# Side-chain changes in a minibinder against a cupin domain protein

The target was a cupin domain-containing protein from an unclassified Lentisphaerota bacterium.

Target sequence: MIKLAGTYELETRKNMKSGPGEVTLEKFFVKEDFGGGQRVRVCSKLILPPGSGIGLHAHEGEDEVYIVTKGRGKVNDNGTIAEITVGDTVLTGKGNSHAVECVGDETLEIIALVVTY

Starting binder, 63 residues: GAAEPFYSEAELLYNIRETRERIANPGQDPDNVGLPPLSLEREVRQNRRTLAMLQEMLREVQQ

Folding the sequences together gives this model.
């Protein structure tokens, strides 16, 4: 299955997980696109303009990977706080919580993958 | 000083209130619309873990 850039479904979330501003999900694939047990719940680009973030939330029975592709962010991964930029990755699961916010004047873009057990 | 907190006290209180509402009203999280549903039990468990962390962060900010 091939999907071309610029053709993806977009969905905007206001105050995602009680975070500030608006976050747009650019959906690469949906759960129904995957084979097997359809264990990939999210396969999307997260677009966080300046002033936006995703509030603290937990991942239990699933893992979430962030891969930063543009901009800078500030992440709290279960109490570990760091700035992240292009090429950095975050893995959160096993009941841990994380939050992320855009830092600076450039939009933060993250590829997000959620895999269920 | 302490290290700069990730959330202000006001943000923590807001997030705690919102997380308690999600625990009290499972299956109503708008951020899960258009995604495959978690079981209600898993959703509540996830929100309870988040609440515990927010409460710990609040204690740290209030010190």
């Amino acid at each position: 299955m091939i999907k071309l850039a610029g053709t993806y479904e977009l969905e905007t979330r206001k105050n995602m997980k009680s975070g500030p501003g608006e976050v747009t999900l650019e959906k690469f694939f949906v759960k129904e696109d995957f084979g097997g047990g359809q264990r990939v719940r999210v396969c999307s680009k997260l677009i966080l303009p300046p002033g936006s973030g995703i509030g603290l939330h937990a991942h239990e029975g699933e893992d979430e990977v962030y891969i930063v592709t543009k901009g800078r962010g500030k992440v709290n991964d279960n109490g570990t706080i760091a700035e992240i930029t292009v090429g950095d990755t975050v893995l959160t699961g096993k009941g841990n919580s994380h939050a992320v916010e855009c830092v600076g004047d450039e939009t933060l873009e993250i590829i997000a993958l959620v895999v269920t057990y | 000083g302490a290290a700069e907190p990730f959330y202000s006290e006001a943000e923590l209180l807001y997030n705690i209130r919102e997380t308690r509402e999600r625990i009290a009203n499972p299956g109503q999280d708008p951020d899960n619309v258009g995604l495959p549903p978690l079981s209600l039990e898993r959703e509540v468990r996830q929100n309870r873990r988040t609440l515990a962390m927010l409460q710990e962060m609040l204690r740290e900010v209030q010190q």

The site combined a largely hydrophobic strand surface (V75, I81, A99), a stretch running from G55 to E62, and a polar region around R13, K17, S18 and R41. The binder met it with two helices and its loops. All structures and outcomes were computed, and none was tested experimentally. Each trial was compared with the parent sequence, the best design up to that point.

## Trial 1: F6Q+R22Y+L35R

Binder F6 lay against target K74, V75, N76, I81, A99 and E101, R22 hydrogen-bonded to target S18, and L35 grazed target R41 and V42. According to the prediction, the variant held the target far less well. It had no reliable placement. Replacing a well-surrounded ring with a polar amide may have contributed, although no change was isolated.

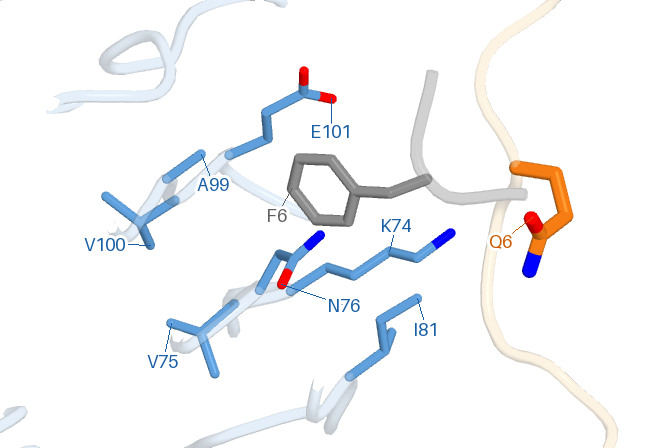
F6Q overlaid on the earlier design's pose near target V75, I81 and A99, with the old side chain gray, the new one orange and target residues blue. Each close-up shows one of several predicted models, with close polar atoms joined by dashes; the text counts only contacts that most of the models share.

## Trial 2: R22Y+R49H+L54V

Binder R22 bonded to target S18, R49 touched target G95 and formed a salt bridge with E60, and L54 contacted target L56. Binding was expected to weaken sharply. The binder's position became uncertain, possibly because histidine and valine reached less far and tyrosine could not mimic arginine.

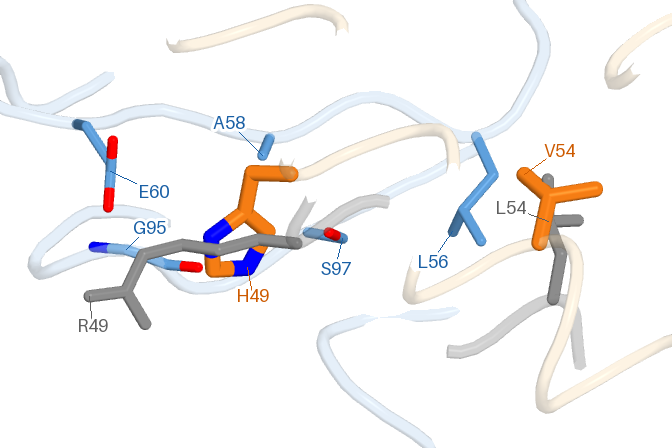
R49H+L54V near target L56, E60 and G95.

## Trial 3: F6M+N32G+L38A

Binder F6 covered the hydrophobic strand surface, while N32 only brushed target R13 and K17, and L38 target E62. Under these changes, modelled binding was far worse. No dependable complex emerged. F6 had the most contact to lose, suggesting that flexible methionine was a poor substitute for its flat ring.

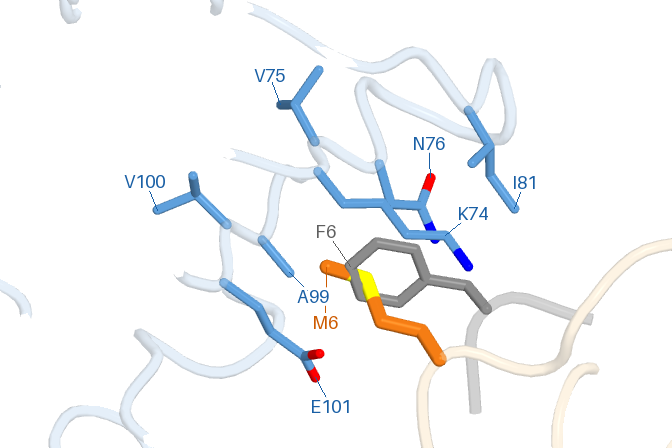
F6M near target V75, I81 and A99.

## Trial 4: Y7M+D29Y+Q46Y

Binder Y7 hydrogen-bonded to the target's L56 backbone, D29 paired with target K17, and Q46 lay against target A58 and E60, bonding to the latter's backbone. The prediction pointed to a large loss in affinity. The binding mode was unresolved, perhaps because several polar interactions were disturbed at once.

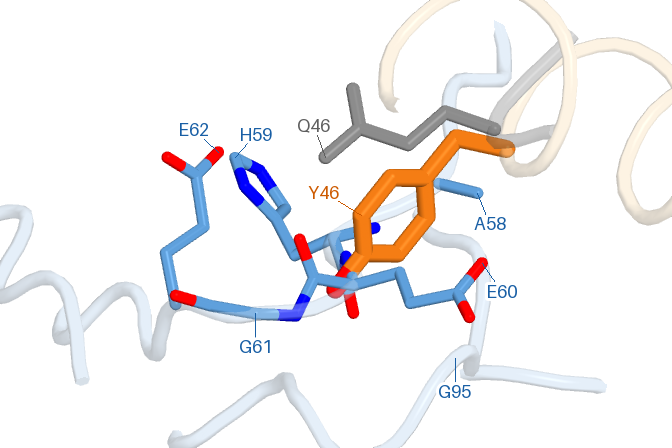
Q46Y overlaid on the earlier design's pose near target A58 and E60.

## Trial 5: Y7Q+D31W+R42N

Binder Y7 bonded to the target's L56 backbone, and R42 touched target G61. Binder D31 sat against target M16 and K17, with hydrogen bonds to R13 and the K17 backbone. According to the prediction, the variant held the target much more poorly. It could not be placed with confidence. Bulky tryptophan may have been ill suited to the close polar fit of D31.

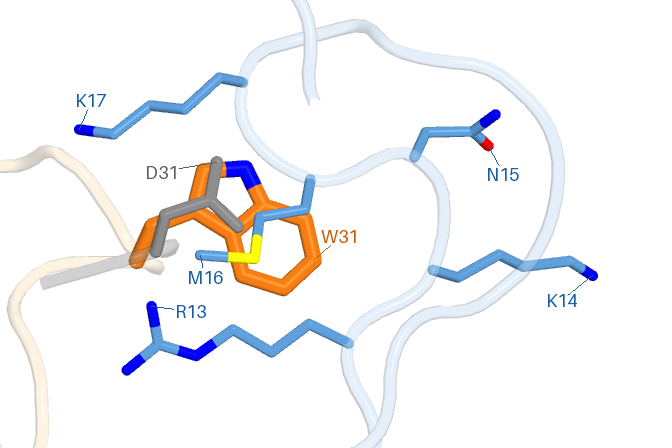
D31W near target R13, M16 and K17.

## Trial 6: M53F

Binder M53, on the second helix, rested against target L56 and N78. The change was expected to weaken binding. F53 kept those contacts and added target G79 and S97, so extra contact brought no benefit. The rigid ring probably fitted this partly polar spot less comfortably than an aliphatic chain.

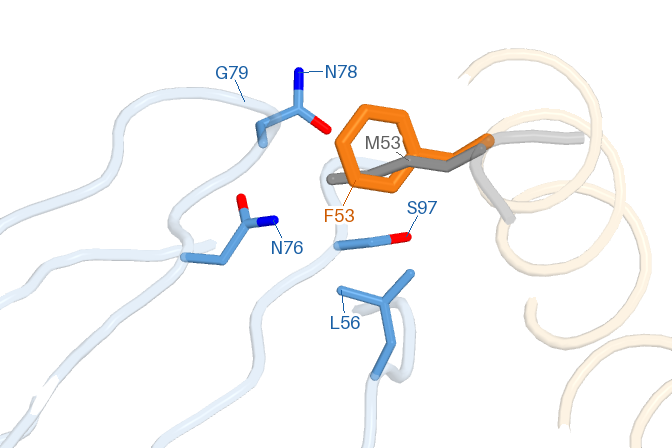
M53F near target L56, N78, G79 and S97.

## Trial 7: F6L+Q46F+R49W

Binder F6 occupied the strand surface, while Q46 and R49 engaged target E60 through its backbone and its charge, respectively. Under these changes, computed binding was far worse. No trustworthy arrangement was found. Leucine offered less surface than phenylalanine, and the new aromatic residues were probably poor partners for the acidic loop.

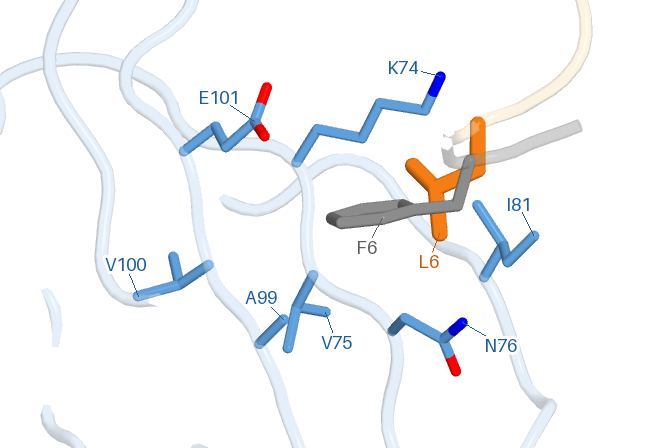
F6L overlaid on the earlier design's pose near target V75, I81 and A99.

## Trial 8: N15Q+P36D+R49K

Binder N15 grazed target K17 and S18, P36 touched target K31 and R41, and R49 bridged to target E60. The prediction suggested no real difference in affinity, and the parent sequence was retained. Q15 bonded to the target's S18 backbone, D36 made no lasting contact, and K49 touched target G95 without the salt bridge. Binder E43 replaced D29 as the partner of target K17. Gains and losses may have cancelled.

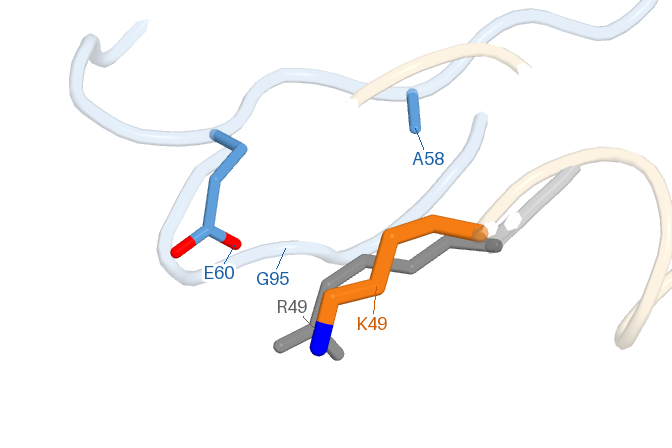
R49K near target A58, E60 and G95.

## Trial 9: L38V+R42G+M53L

Binder L38 brushed target E62, R42 touched target G61, and M53 contacted target L56 and N78. According to the prediction, the variant held the target about equally well, so it was not adopted. V38 and G42 had no persistent contacts, while L53 preserved those of methionine. A medium aliphatic side chain thus seemed sufficient at position 53.

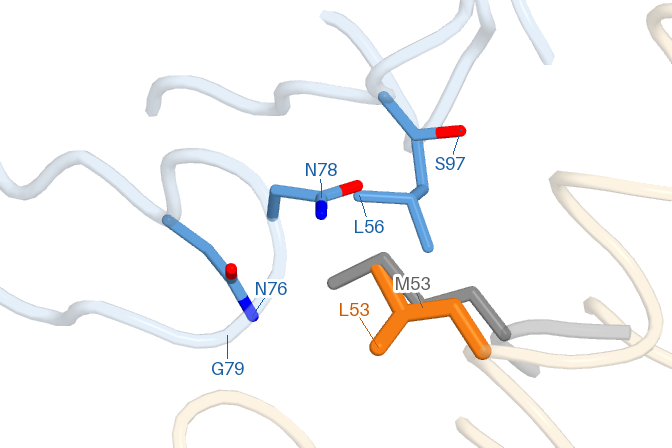
M53L near target L56 and N78.

## Trial 10: L38Y+R42N+R45K

Binder L38 and R42 lay by target E62 and G61, respectively, and R45 formed a salt bridge with target E60. Binding was expected to weaken. K45 kept the bridge, N42 bonded to the target's E60 backbone, and Y38 found no stable partner. Binder D29, D31 and P36 lost contacts with target K17, M16 and K31, respectively, which may have outweighed gains such as binder E43 pairing with K17.

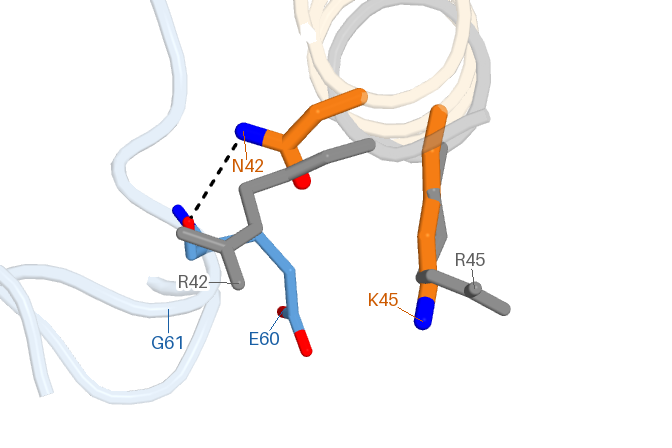
R42N+R45K near target E60 and G61.

## Trial 11: R42Q

Binder R42, on the second helix, touched target G61. Under this change, modelled binding was better, and the variant became the parent sequence. Q42 had no consistent contact, so its own interactions did not explain the gain. The effect may have been indirect: binder L35 now met target V30 and K31 and formed a backbone-to-backbone hydrogen bond with target R41, while binder P36 left K31.

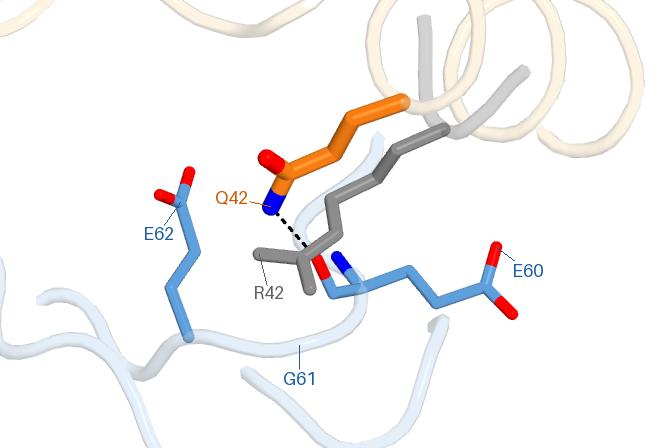
R42Q near target E60, G61 and E62.

## Trial 12: F6I+E18D+G34M

Binder F6 lay on the strand surface, E18 touched target S18, and G34 skimmed target R41 and V42. The prediction indicated a large loss in affinity. The complex was poorly defined, as with every earlier F6 replacement. That pattern suggested a need for the ring, although losing glycine's flexibility could also have mattered.

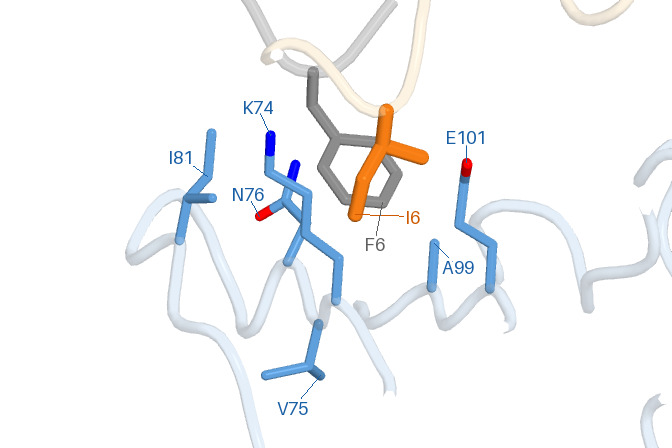
F6I near target V75, I81 and A99.

## Trial 13: N15M+L35P+S39P

Binder N15 grazed target K17 and S18, L35 engaged target V30, K31 and R41, and S39 had no regular partner. According to the prediction, the variant held the target better, and all three changes were carried forward. M15 reached target S18, G55 and L56, P35 touched only target V30, and P39 stayed clear. New hydrophobic contact and a stiffer loop may have outweighed the lost salt bridges of binder D29 and R49.

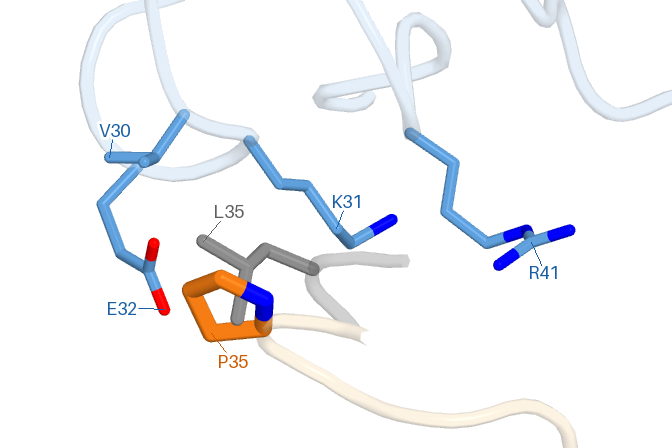
L35P near target V30, K31 and R41.

## Trial 14: M57Y

Binder M57, on the second helix, made only slight contact with target L56 and N76. The change was expected to weaken binding. Y57 pressed against both and hydrogen-bonded to target N76 and the G79 backbone, but binder M53 lost target N78. As at position 53, a ring may have crowded this edge of the site.

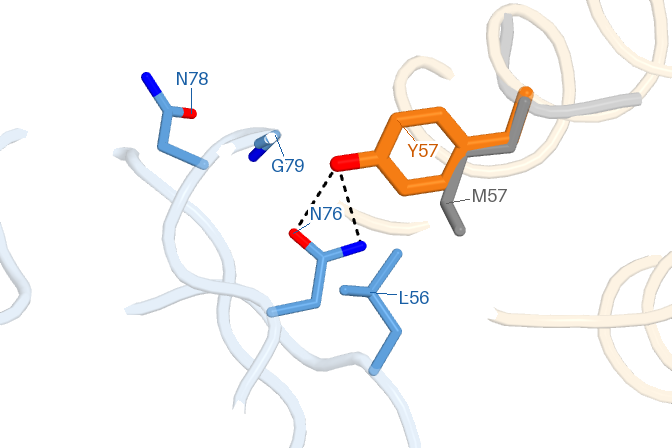
M57Y near target L56, N76, N78 and G79.

## Trial 15: V33D+P35Y+R49A

Binder V33 touched target R13, P35 target V30, and R49 target E60 and G95. Under these changes, computed binding was essentially unaffected, and the parent sequence stood. D33 formed a salt bridge with target R13 but sat near target E11, a like charge. Y35 bonded to target K27, and A49 made only faint contacts. Repulsion or the loss of proline may have offset the new bonds.

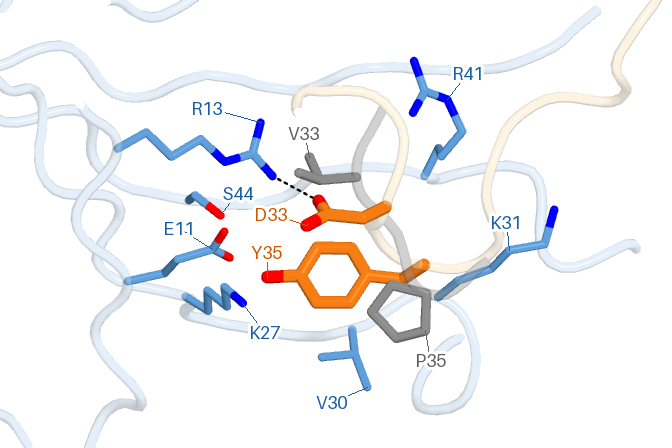
P35Y+V33D near target E11, R13, K27 and V30.

## Trial 16: N32D+V33D+R49A

Binder N32 had no lasting contact, V33 touched target R13, and R49 lay against target E60 and G95. The prediction pointed to a gain in affinity, and this variant became the parent sequence. D33 bridged target R13 and R41 and touched V42, while D32 and A49 made only marginal contacts. Binder D29 regained target K17, and D31 exchanged its salt bridge to target R13 for a backbone hydrogen bond. The more acidic loop probably suited this basic patch. Since trial 15 shared V33D+R49A, the difference lay in adding D32, keeping P35, or both.

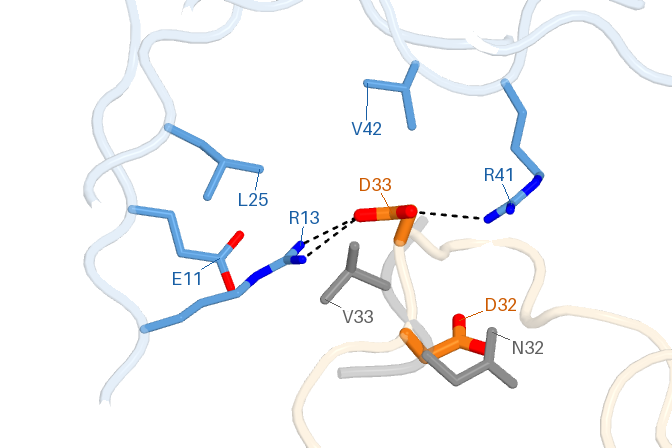
V33D+N32D near target R13, R41 and V42.

## Trial 17: M15L+R22H+D31Q

Binder M15 contacted target G55 and L56, R22 bonded to target S18, and D31 was anchored to target R13, M16 and K17. According to the prediction, the variant held the target far less well. L15 touched only target S18, H22 scarcely reached it, and Q31 lay against target N15 and K17 without the former hydrogen bonds. Binder D29 also lost its salt bridge. The damage was probably shared among the changes.

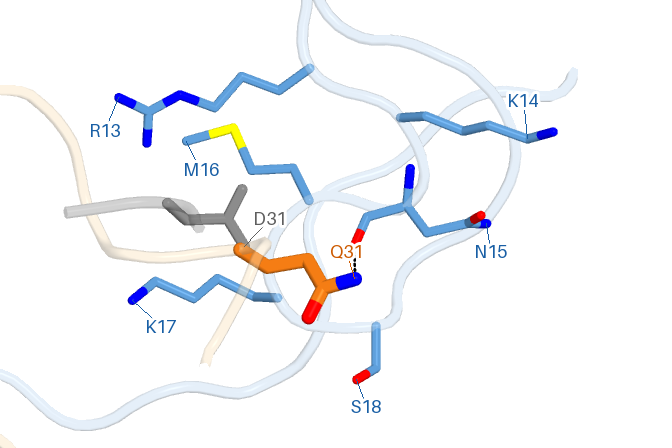
D31Q near target R13, N15, M16 and K17.

## Final design and target preferences

The best design came from trial 16. It carried N15M+N32D+V33D+L35P+S39P+R42Q+R49A and was predicted to bind far better than the starting binder, with a confidently modelled interface.

Final sequence: GAAEPFYSEAELLYMIRETRERIANPGQDPDDDGPPPLPLEQEVRQNRATLAMLQEMLREVQQ

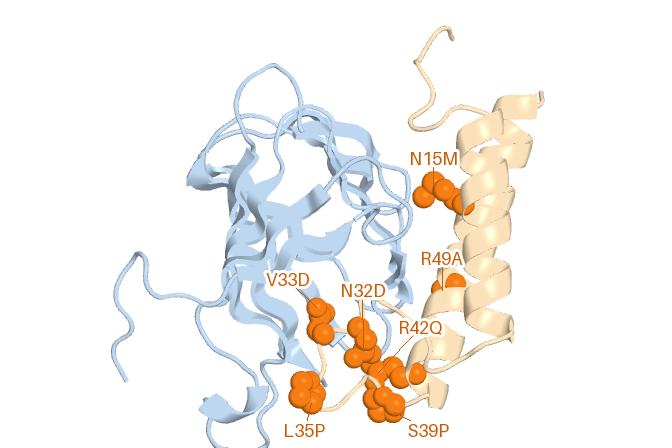
The final complex, with the target pale blue, the binder pale orange and side chains differing from the start as orange spheres.

The predictions favored phenylalanine at binder position 6 against target V75, I81 and A99, with Y7, M15, M53 and L54 gathered around target L56. They favored an acidic binder loop, with D29, D31 and D33 facing target K17, R13 and R41, and prolines nearby. Polar binder residues suited the remainder: R22 at target S18, Q42, R45 and Q46 at target E60, and T50 at the target's A58 backbone. Arginine at binder position 49 appeared dispensable.

The predictions disfavored aromatic replacements at binder positions 53 and 57, even though these added contacts. Every variant that replaced binder F6, Y7, R22, D31 or Q46 was predicted to bind far worse. Those residues therefore appeared worth preserving, although none was changed alone.